# Shaping a minibinder against a bacterial S1/P1 nuclease

The starting design was a 70-residue minibinder that laid its second and third helices across a patch of helices and loops on a bacterial S1/P1 nuclease. Every structure and outcome described here was predicted by computation, and none was measured.

Target sequence: MKTFLKALSLLLFLLLPLPSQAWNALGHMVVATIAYQHLQPTVRDKIDQFTPGFEAEYPQIKSFSQLAPWPDQLHLQRIETYSHWHYIDTPFSDDGTPLTNTIDTDNAVWAVNTIRQVIKNQHANPYERSRFLAFFIHIIGDLHQPLHTVSRLSKQHPDGDRGGNLYYIQYQNERVRLHHAWDGGLGLFEHDSSTKNAENIAATITSHYPESFFGARASDINPTHWVDEGVENAKQYVYHTPEEEPISPTYLDSGNRVIEQETALAGYRLAALLNQLLA

Starting design: MLDDYLEEMLEEVAEYIEENKGDVSKREILNYAFRLYVELLAEFVDQMTEEEREIAFEIFILFEYLYREV

Predicted starting complex, target first:
């Protein structure tokens, strides 16, 4: 009996959800690269003046784009302080399953709206401003990954699927989590997380989807609107591939368009917000 | 004053523990306390002296260490 209970406890520990990672490191760097290129010159100069405070503790992080993946790396240091800042689990169902989940008040939208007050304050500690800037960049990227905005309740997952982390698909001949496939941009971000690769991908995405493509949406700085978009993308595109089945070429094509557009919007909106906060 | 704001925050944390009849984990308590602390920082950083901002930063770092222990 004791051996069975220990084995069951170990199995339950192994079944605990991994921390929900946002876009992978490269995806976050692409968002930040787009944003940096659209900062007003005076705002960029201000950001460049206080970001070296972050470098004092993390000397390998020397640029705006290199700040972007840092928040996901904190779990390696066993720092779980900010785990709820990466997502907002908006419940929905498309098969009649009752919606029993509620949205925690400690979420990515709350985080963005709260920490901006420190970022804009010129009297705040420069290292503190830099840390919150890194979270701000990262969380805005997260809020444009549709699976970071939802939890789908279904007959298969009546308590929610944790943004597709319990929803498995066949991708590249492997069984993977839907969430993981989307964090890699369905291939778009499955490269080395170098500044060079981030710049090349950012250039490609902004060539396909310039600010003018989106019109007023490119300057929409309301995080609630970003969540609504993520929920709609989840309903319309992300879950349109059967559980345990291979993804289709049509799904991949549609998903890649959603990912490029959301990545571009994240970068443009991050720049718009920082231009407003630091003008 | 930062100390007045911290005292109010700690009173809210104590009420949270009491309302849940002690049926909360150390991590849940830290999550609640940290959320209140970030809200305090966001609202009052303009009113802090330079010394108070330095203390607030050290408290912020202390939360990161506390999470390692729960």
């Amino acid at each position: 009996m004791k051996t069975f209970l220990k084995a069951l406890s170990l199995l339950l520990f192994l079944l605990l959800p991994l921390p929900s990672q946002a876009w992978n490191a490269l995806g976050h760097m692409v968002v930040a690269t787009i944003a940096y290129q659209h900062l007003q010159p005076t705002v960029r100069d201000k950001i460049d003046q206080f970001t070296p405070g972050f470098e004092a503790e993390y000397p390998q992080i020397k640029s705006f784009s290199q700040l972007a993946p840092w928040p996901d790396q904190l779990h390696l240091q066993r720092i779980e302080t900010y785990s709820h800042w990466h997502y907002i689990d908006t419940p929905f169902s498309d098969d009649g399953t009752p919606l029993t989940n509620t949205i925690d008040t400690d979420n990515a939208v709350w985080a963005v709206n709260t920490i901006r007050q420190v970022i804009k304050n010129q009297h705040a500690n420069p290292y503190e401003r830099s840390r919150f800037l890194a979270f701000f960049i990262h969380i805005i990227g997260d809020l444009h990954q549709p699976l970071h905005t939802v939890s789908r309740l279904s007959k298969q997952h009546p308590d929610g699927d944790r943004g597709g982390n319990l929803y498995y698909i066949q991708y590249q001949n492997e069984r993977v989590r839907l969430h993981h496939a989307w964090d890699g941009g369905l291939g778009l971000f499955e490269h080395d997380s170098s500044t060079k690769n981030a710049e090349n991908i950012a250039a490609t995405i902004t060539s396909h989807y310039p600010e003018s493509f989106f019109g007023a949406r490119a300057s929409d700085i309301n995080p609630t609107h970003w969540v609504d978009e993520g929920v709609e993308n989840a309903k319309q595109y992300v879950y349109h591939t059967p559980e345990e089945e291979p993804i289709s070429p049509t799904y991949l094509d549609s998903g890649n368009r959603v990912i490029e557009q959301e990545t571009a919007l994240a970068g443009y909106r991050l720049a718009a917000l920082l231009n407003q906060l630091l003008a | 004053m930062l100390d007045d704001y911290l005292e109010e925050m700690l009173e809210e944390v104590a009420e949270y523990i009491e309302e849940n009849k002690g049926d909360v984990s150390k991590r849940e308590i830290l999550n609640y306390a940290f959320r209140l602390y970030v809200e305090l920082l966001a609202e009052f950083v303009d009113q802090m002296t330079e010394e108070e901002r330095e203390i607030a930063f050290e408290i912020f770092i202390l939360f990161e260490y506390l999470y390692r222990e729960v």

On helix 2 of the binder, Phe34, Val38 and Leu41 covered a largely aromatic target surface that included Tyr82, Trp85, Trp110 and Phe132, while Ala42 sat against the target's Thr114 and Gln117. On helix 3, Phe57 lay over the target's Asn125, Tyr127 and Glu128, and Glu64 engaged its Tyr82 and Arg131. Throughout, residues numbered below 70 are the binder's, and those above 70 are the target's.

## 1. Arg27 to Lys

Changing Arg27 to Lys left the ranking about level with the starting design, which was kept. The arginine had rested against the target's Glu80, whereas the shorter lysine, also positive, hardly reached it. That contact seemed to matter little.

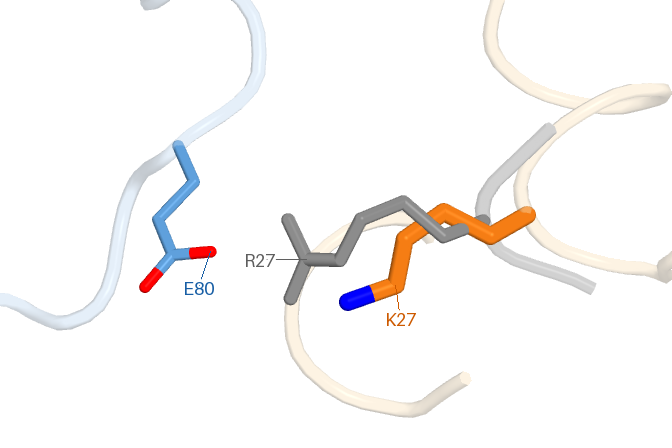
Arg27 to Lys near Glu80, with the old side chain gray, the new one orange and the target blue. Throughout, dashed lines are the polar contacts of just the one model drawn; the description keeps to bonds found in a majority of the models.

## 2. Val38 to Ala, Phe57 to Ser, Glu64 to Asp

The variant combining Val38 to Ala, Phe57 to Ser and Glu64 to Asp ranked worse and was dropped. It could not be placed reliably on the target, so its contacts were unknown. Shortening three interface side chains probably removed too much contact surface, but no single mutation could be blamed.

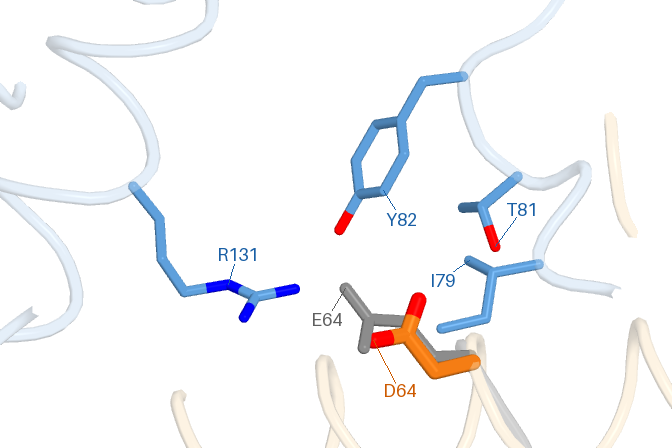
Glu64 to Asp, with the variant laid onto the earlier pose, near the target's Ile79, Tyr82 and Arg131.

## 3. Phe57 to Tyr

Phe57 to Tyr made no real difference to the ranking, and phenylalanine stayed. Both rings lay against the target's Asn125, Tyr127 and Glu128, and the added hydroxyl found no hydrogen-bond partner there.

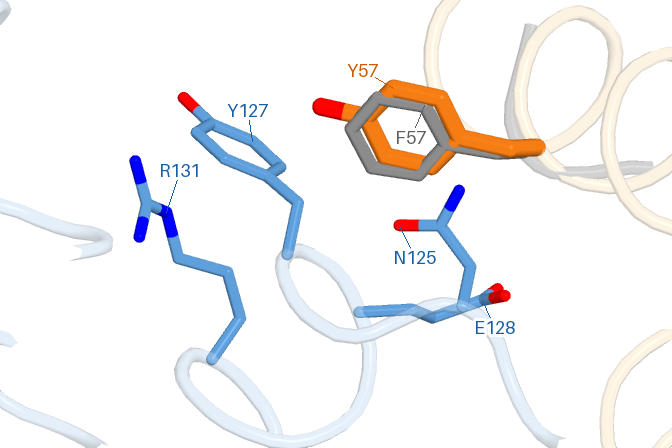
Phe57 to Tyr beside the target's Asn125, Tyr127 and Glu128.

## 4. Asn31 to Arg

With Asn31 to Arg, the variant ranked better and became the best design so far. The asparagine had only grazed the target's His84. Arginine hydrogen-bonded to it, lay against it and Asp106, and formed salt bridges with Asp104 and Asp106. The binder's Arg35 also gained contact with Thr105, including a hydrogen bond to its backbone. A long, positive side chain plausibly helped by reaching this acidic loop.

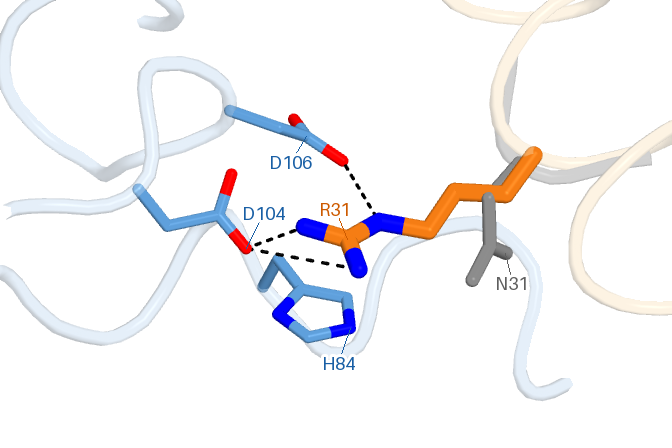
Asn31 to Arg with the target's His84, Asp104 and Asp106.

## 5. Phe63 to Met

Phe63 to Met ranked about the same as the best design so far and was not kept. The ring had only brushed the target's Thr81, and methionine made no lasting contact, as expected of a peripheral position. Arg35 lost its hydrogen bond to Thr105 at no evident cost.

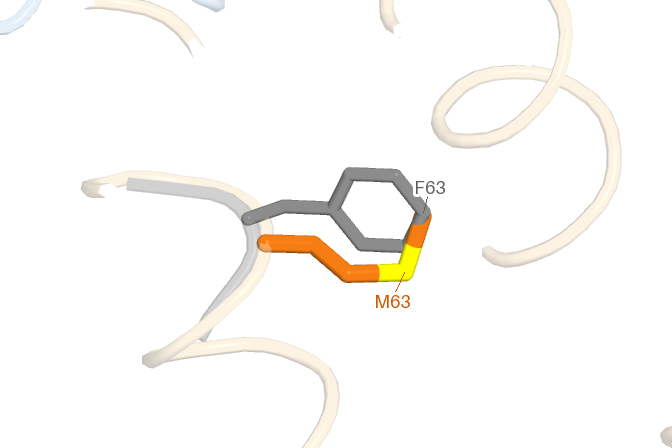
Phe63 to Met, with no target residue near enough to draw.

## 6. Glu39 to Leu, Phe57 to Ile, Phe60 to Leu

Together, Glu39 to Leu, Phe57 to Ile and Phe60 to Leu left the ranking essentially unchanged, and none was retained. Leu39 gave up the hydrogen bond to the target's Trp110 but still touched that residue and added Thr114. Ile57 kept the old ring's partners, while Leu60 largely withdrew from Tyr82 and left Phe132. Either these changes were individually minor or they offset one another.

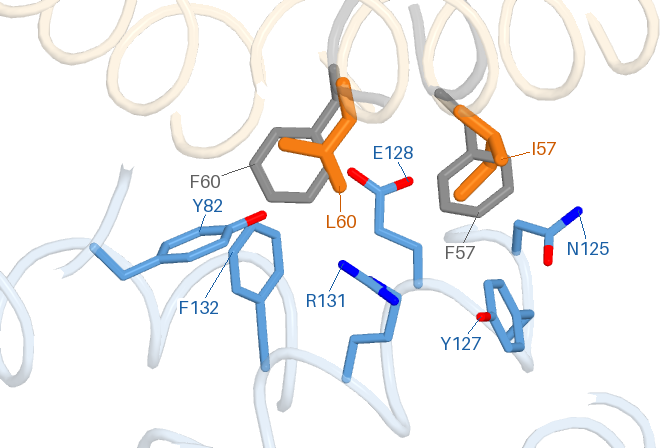
Phe57 to Ile and Phe60 to Leu near the target's Tyr82, Tyr127, Glu128 and Phe132.

## 7. Arg27 to Lys, Asp46 to Tyr, Phe57 to Trp

Arg27 to Lys, Asp46 to Tyr and Phe57 to Trp gave a variant that ranked worse and was discarded. Position 27 lost an already faint contact with the target's Glu80, Tyr46 lacked the aspartate's hydrogen bond to Asn121, and Trp57 extended the old ring's contacts to Arg131. The lost bond or the added bulk may have been responsible, but the effects could not be separated.

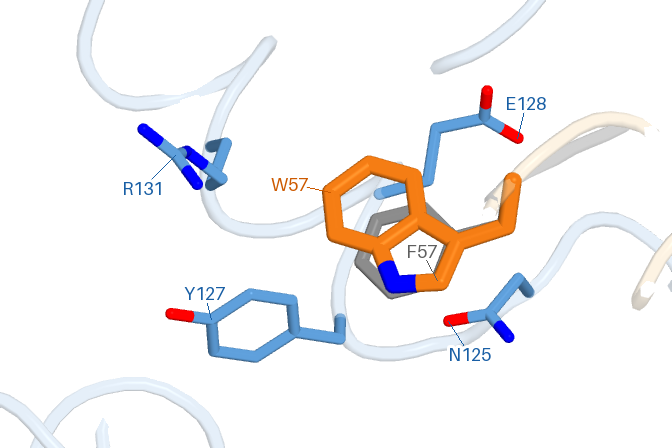
Phe57 to Trp beside the target's Asn125, Tyr127, Glu128 and Arg131.

## 8. Phe57 to Lys

Phe57 to Lys ranked far better and was carried forward with Arg31. Lysine still lay along the target's Asn125 and Tyr127, and now made a backbone hydrogen bond to Glu128. Elsewhere, Val38 gained contact with Phe132, Leu41 with Glu128 and Arg68 with Gln77, although Arg31 and Arg35 eased their hold on the acidic loop.

A positive charge near Glu128 may have been favorable, but no salt bridge appeared. The scattered changes suggested some reseating of the binder, without fully explaining so large a gain.

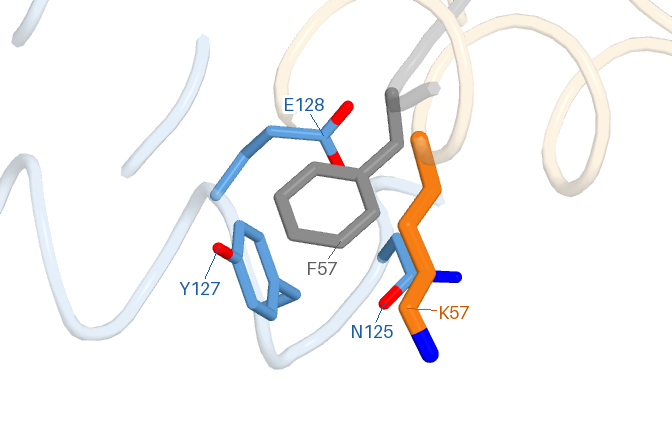
Phe57 to Lys with the target's Asn125, Tyr127 and Glu128.

## 9. Ala42 to Met

The Ala42 to Met variant ranked far worse, so alanine stayed. Methionine touched the same target residues, Thr114 and Gln117, but on helix 3 Lys57 lost its hydrogen bond and Arg68 left Gln77 and Arg78. The likely explanation was that binder and target approached closely here, and a longer side chain could fit only by shifting the binder.

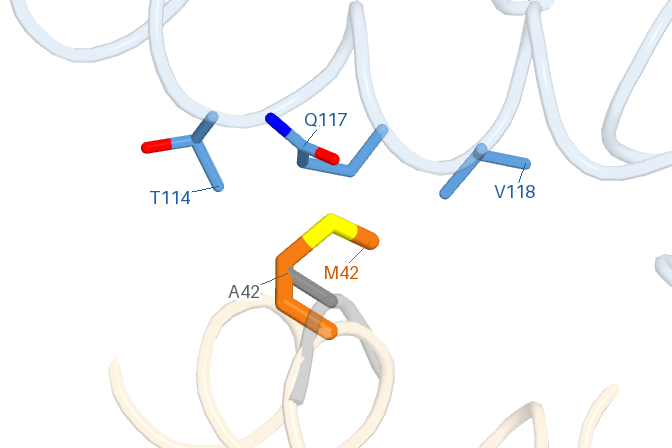
Ala42 to Met, with the old binder laid onto the new pose, near the target's Thr114, Gln117 and Val118.

## 10. Tyr67 to Met

Tyr67 to Met ranked better and joined the best design so far. Tyrosine had leaned on the target's Glu80 and Thr81, whereas methionine met Ile79 and Thr81. A flexible, nonpolar side chain may have suited that loop's isoleucine better. Neighbors adjusted too: Arg27 regained Glu80, Glu64 left Ile79, and Arg68 lost interactions with Gln77 and Arg78.

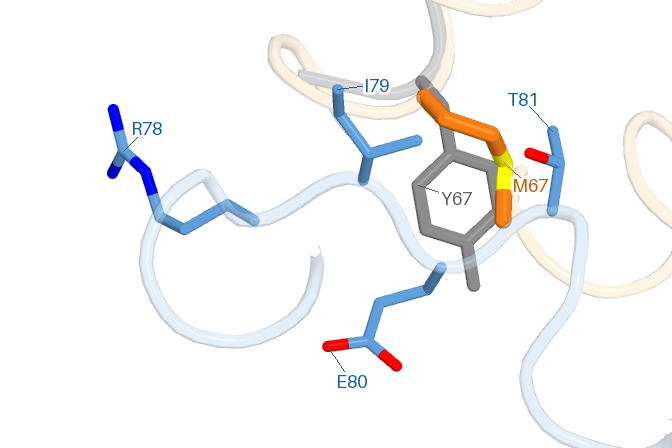
Tyr67 to Met beside the target's Arg78, Ile79, Glu80 and Thr81.

## 11. Arg53 to Trp, Lys57 to Val, Phe60 to Arg

Combining Arg53 to Trp, Lys57 to Val and Phe60 to Arg produced a better ranking, and all three were kept. Trp53 traded the target's His123 for Ala124, Asn125 and Glu128. Val57 touched only Glu128, without the former hydrogen bond. Arg60 gave up the ring's contacts with Tyr127 and Phe132 but formed a salt bridge with Glu128, despite lying against the like-charged Arg131.

In effect, the positive charge moved one helical turn and paired directly with the glutamate. That may have helped, though the gain belonged to the set as a whole.

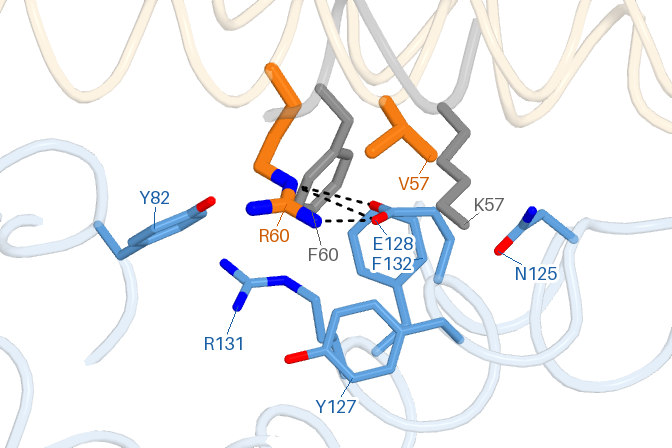
Phe60 to Arg and Lys57 to Val near the target's Tyr127, Glu128, Arg131 and Phe132.

## 12. Arg68 to Lys

The ranking held steady with Arg68 to Lys, which was not adopted. Both side chains rested against the target's Arg78. Lysine added a hydrogen bond to the backbone of Gln77, perhaps worth little at an edge where water could compete.

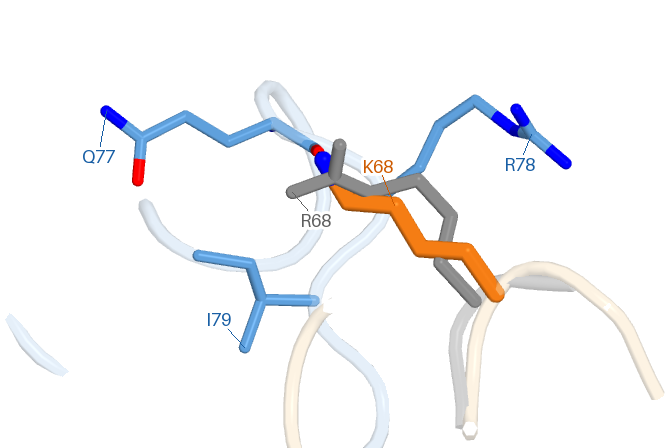
Arg68 to Lys with the target's Gln77, Arg78 and Ile79.

## 13. Arg35 to Leu, Val45 to Thr, Asp46 to Asn

A variant carrying Arg35 to Leu, Val45 to Thr and Asp46 to Asn ranked about the same and was set aside. Leu35 kept the target's Thr105 and Trp110 and added Asp106, against which Arg31 no longer lay. Thr45 gained hydrogen bonding to Asn121, while position 46 only skimmed that residue before and after. The contacts were rearranged without a net benefit.

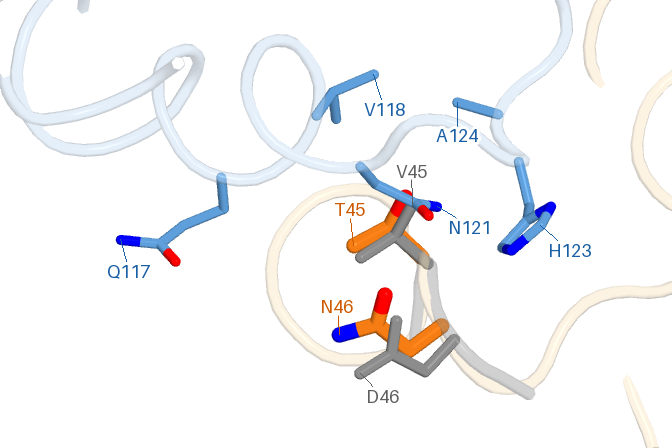
Val45 to Thr and Asp46 to Asn near the target's Asn121, His123 and Ala124.

## 14. Val45 to Thr

On its own, Val45 to Thr also ranked level with the best design so far, and valine remained. Threonine again hydrogen-bonded to the target's Asn121 and lost valine's contact with Ala124. Similarly shaped polar and nonpolar side chains apparently served equally well.

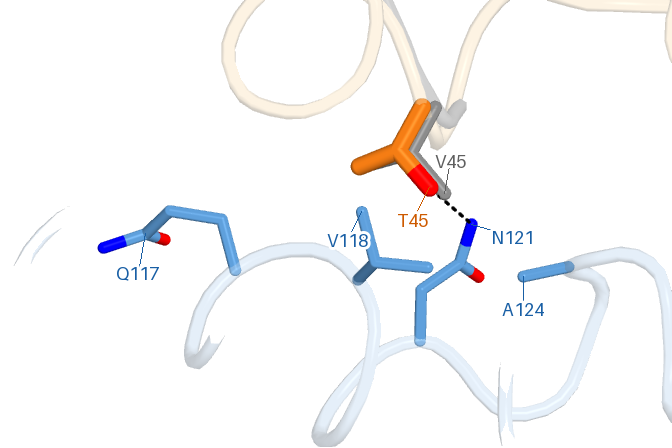
Val45 to Thr beside the target's Gln117, Val118, Asn121 and Ala124.

## 15. Glu64 to Arg

Glu64 to Arg ranked worse and was rejected. Glutamate had touched the target's Ile79 and Tyr82, hydrogen-bonded to the tyrosine and formed a salt bridge with Arg131. Arginine kept only Ile79. Losing those polar interactions probably hurt, as may the extra positive charge near Arg131 and the binder's own Arg60.

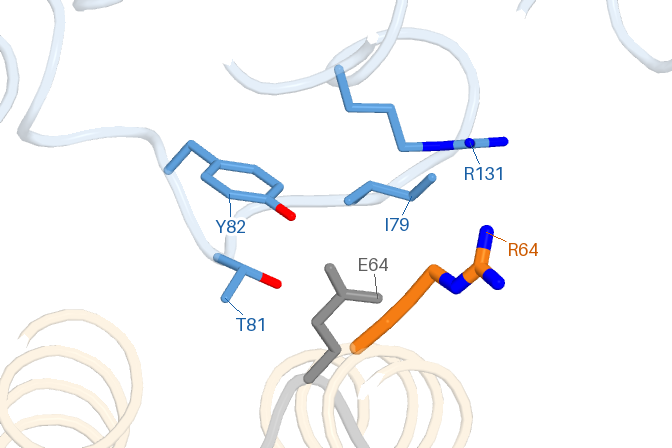
Glu64 to Arg with the target's Ile79, Thr81, Tyr82 and Arg131.

## 16. Val38 to Arg

After Val38 to Arg, the design ranked far worse, and the mutation was dropped. Valine had nestled against the target's Trp85 and Trp110, whereas arginine left Trp85 and touched Trp110 and Phe132. Along helix 2, Leu41 lost Phe132, Ala42 lost Thr114 and Val45 lost Ala124. A long, charged side chain in this hydrophobic spot seemed to pry the helix from its seat.

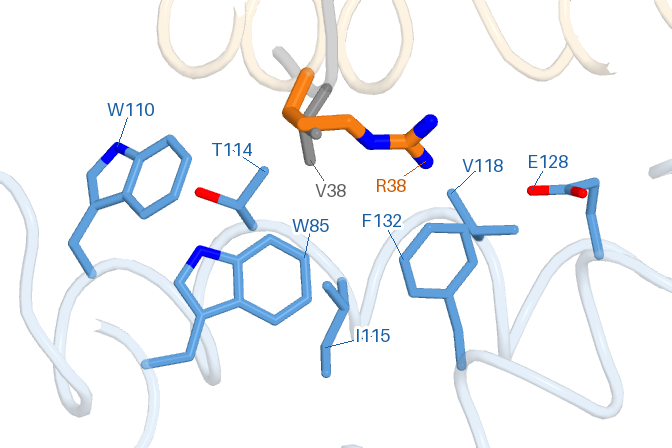
Val38 to Arg among the target's Trp85, Trp110, Thr114 and Phe132.

## 17. Arg31 to Ala, Val57 to Met, Arg60 to Asn

Arg31 to Ala, Val57 to Met and Arg60 to Asn together ranked about the same and were not taken up. Ala31 lost the contacts with the target's His84 and acidic loop, while Met57 reached Asn125 and Tyr127 as well as Glu128. Asn60 replaced the Glu128 salt bridge with hydrogen bonds to Tyr82 and Arg131, and Glu64 lost its salt bridge. The new contacts and relief of repulsion with Arg131 may have balanced the losses.

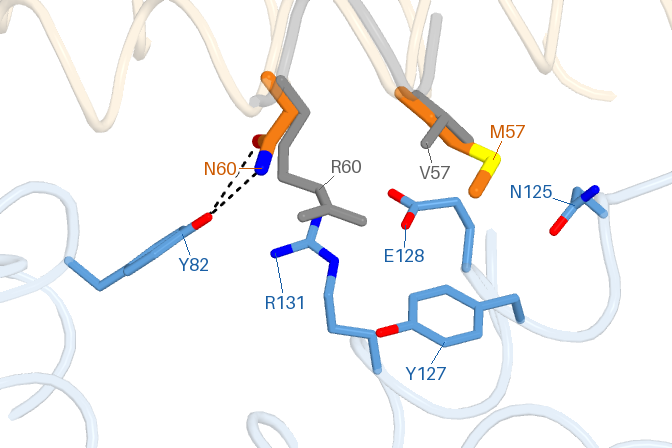
Arg60 to Asn and Val57 to Met near the target's Tyr82, Tyr127, Glu128 and Arg131.

## The final design and what this target wants

The best design overall was variant 11, carrying Asn31 to Arg, Arg53 to Trp, Phe57 to Val, Phe60 to Arg and Tyr67 to Met. It ranked far better than the start, and its interface was predicted with confidence.

Final design: MLDDYLEEMLEEVAEYIEENKGDVSKREILRYAFRLYVELLAEFVDQMTEEEWEIAVEIRILFEYLMREV

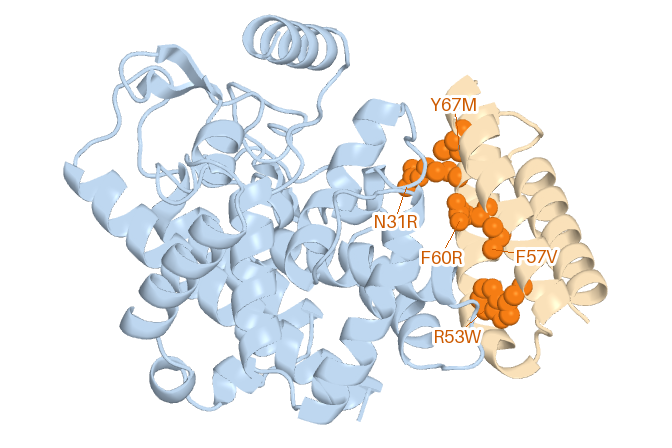
The final complex, with the target pale blue, the binder pale orange and side chains that differ from the start as orange spheres.

The predictions favored a hydrophobic face on helix 2, with compact Val38 against the target's tryptophans and small Ala42 against Thr114 and Gln117. Phe34 and Leu41 completed that face, though neither was varied. Around it, they favored glutamate at 64 for Tyr82 and Arg131, methionine at 67 by Thr81, and arginine at 31 for the acidic loop.

Near the target's Glu128, several arrangements ranked well: lysine at 57 or, better, Trp53 with Val57 and Arg60. Positive charge was not indispensable there or at 31, since Ala31, Met57 and Asn60 together held the ranking.

The predictions most clearly disfavored bulk at 42, a long charged side chain at 38 and charge reversal at 64, along with shortening 38, 57 and 64 at once. Extra hydrogen bonds at the margins, at 45 or 68, brought no predicted advantage.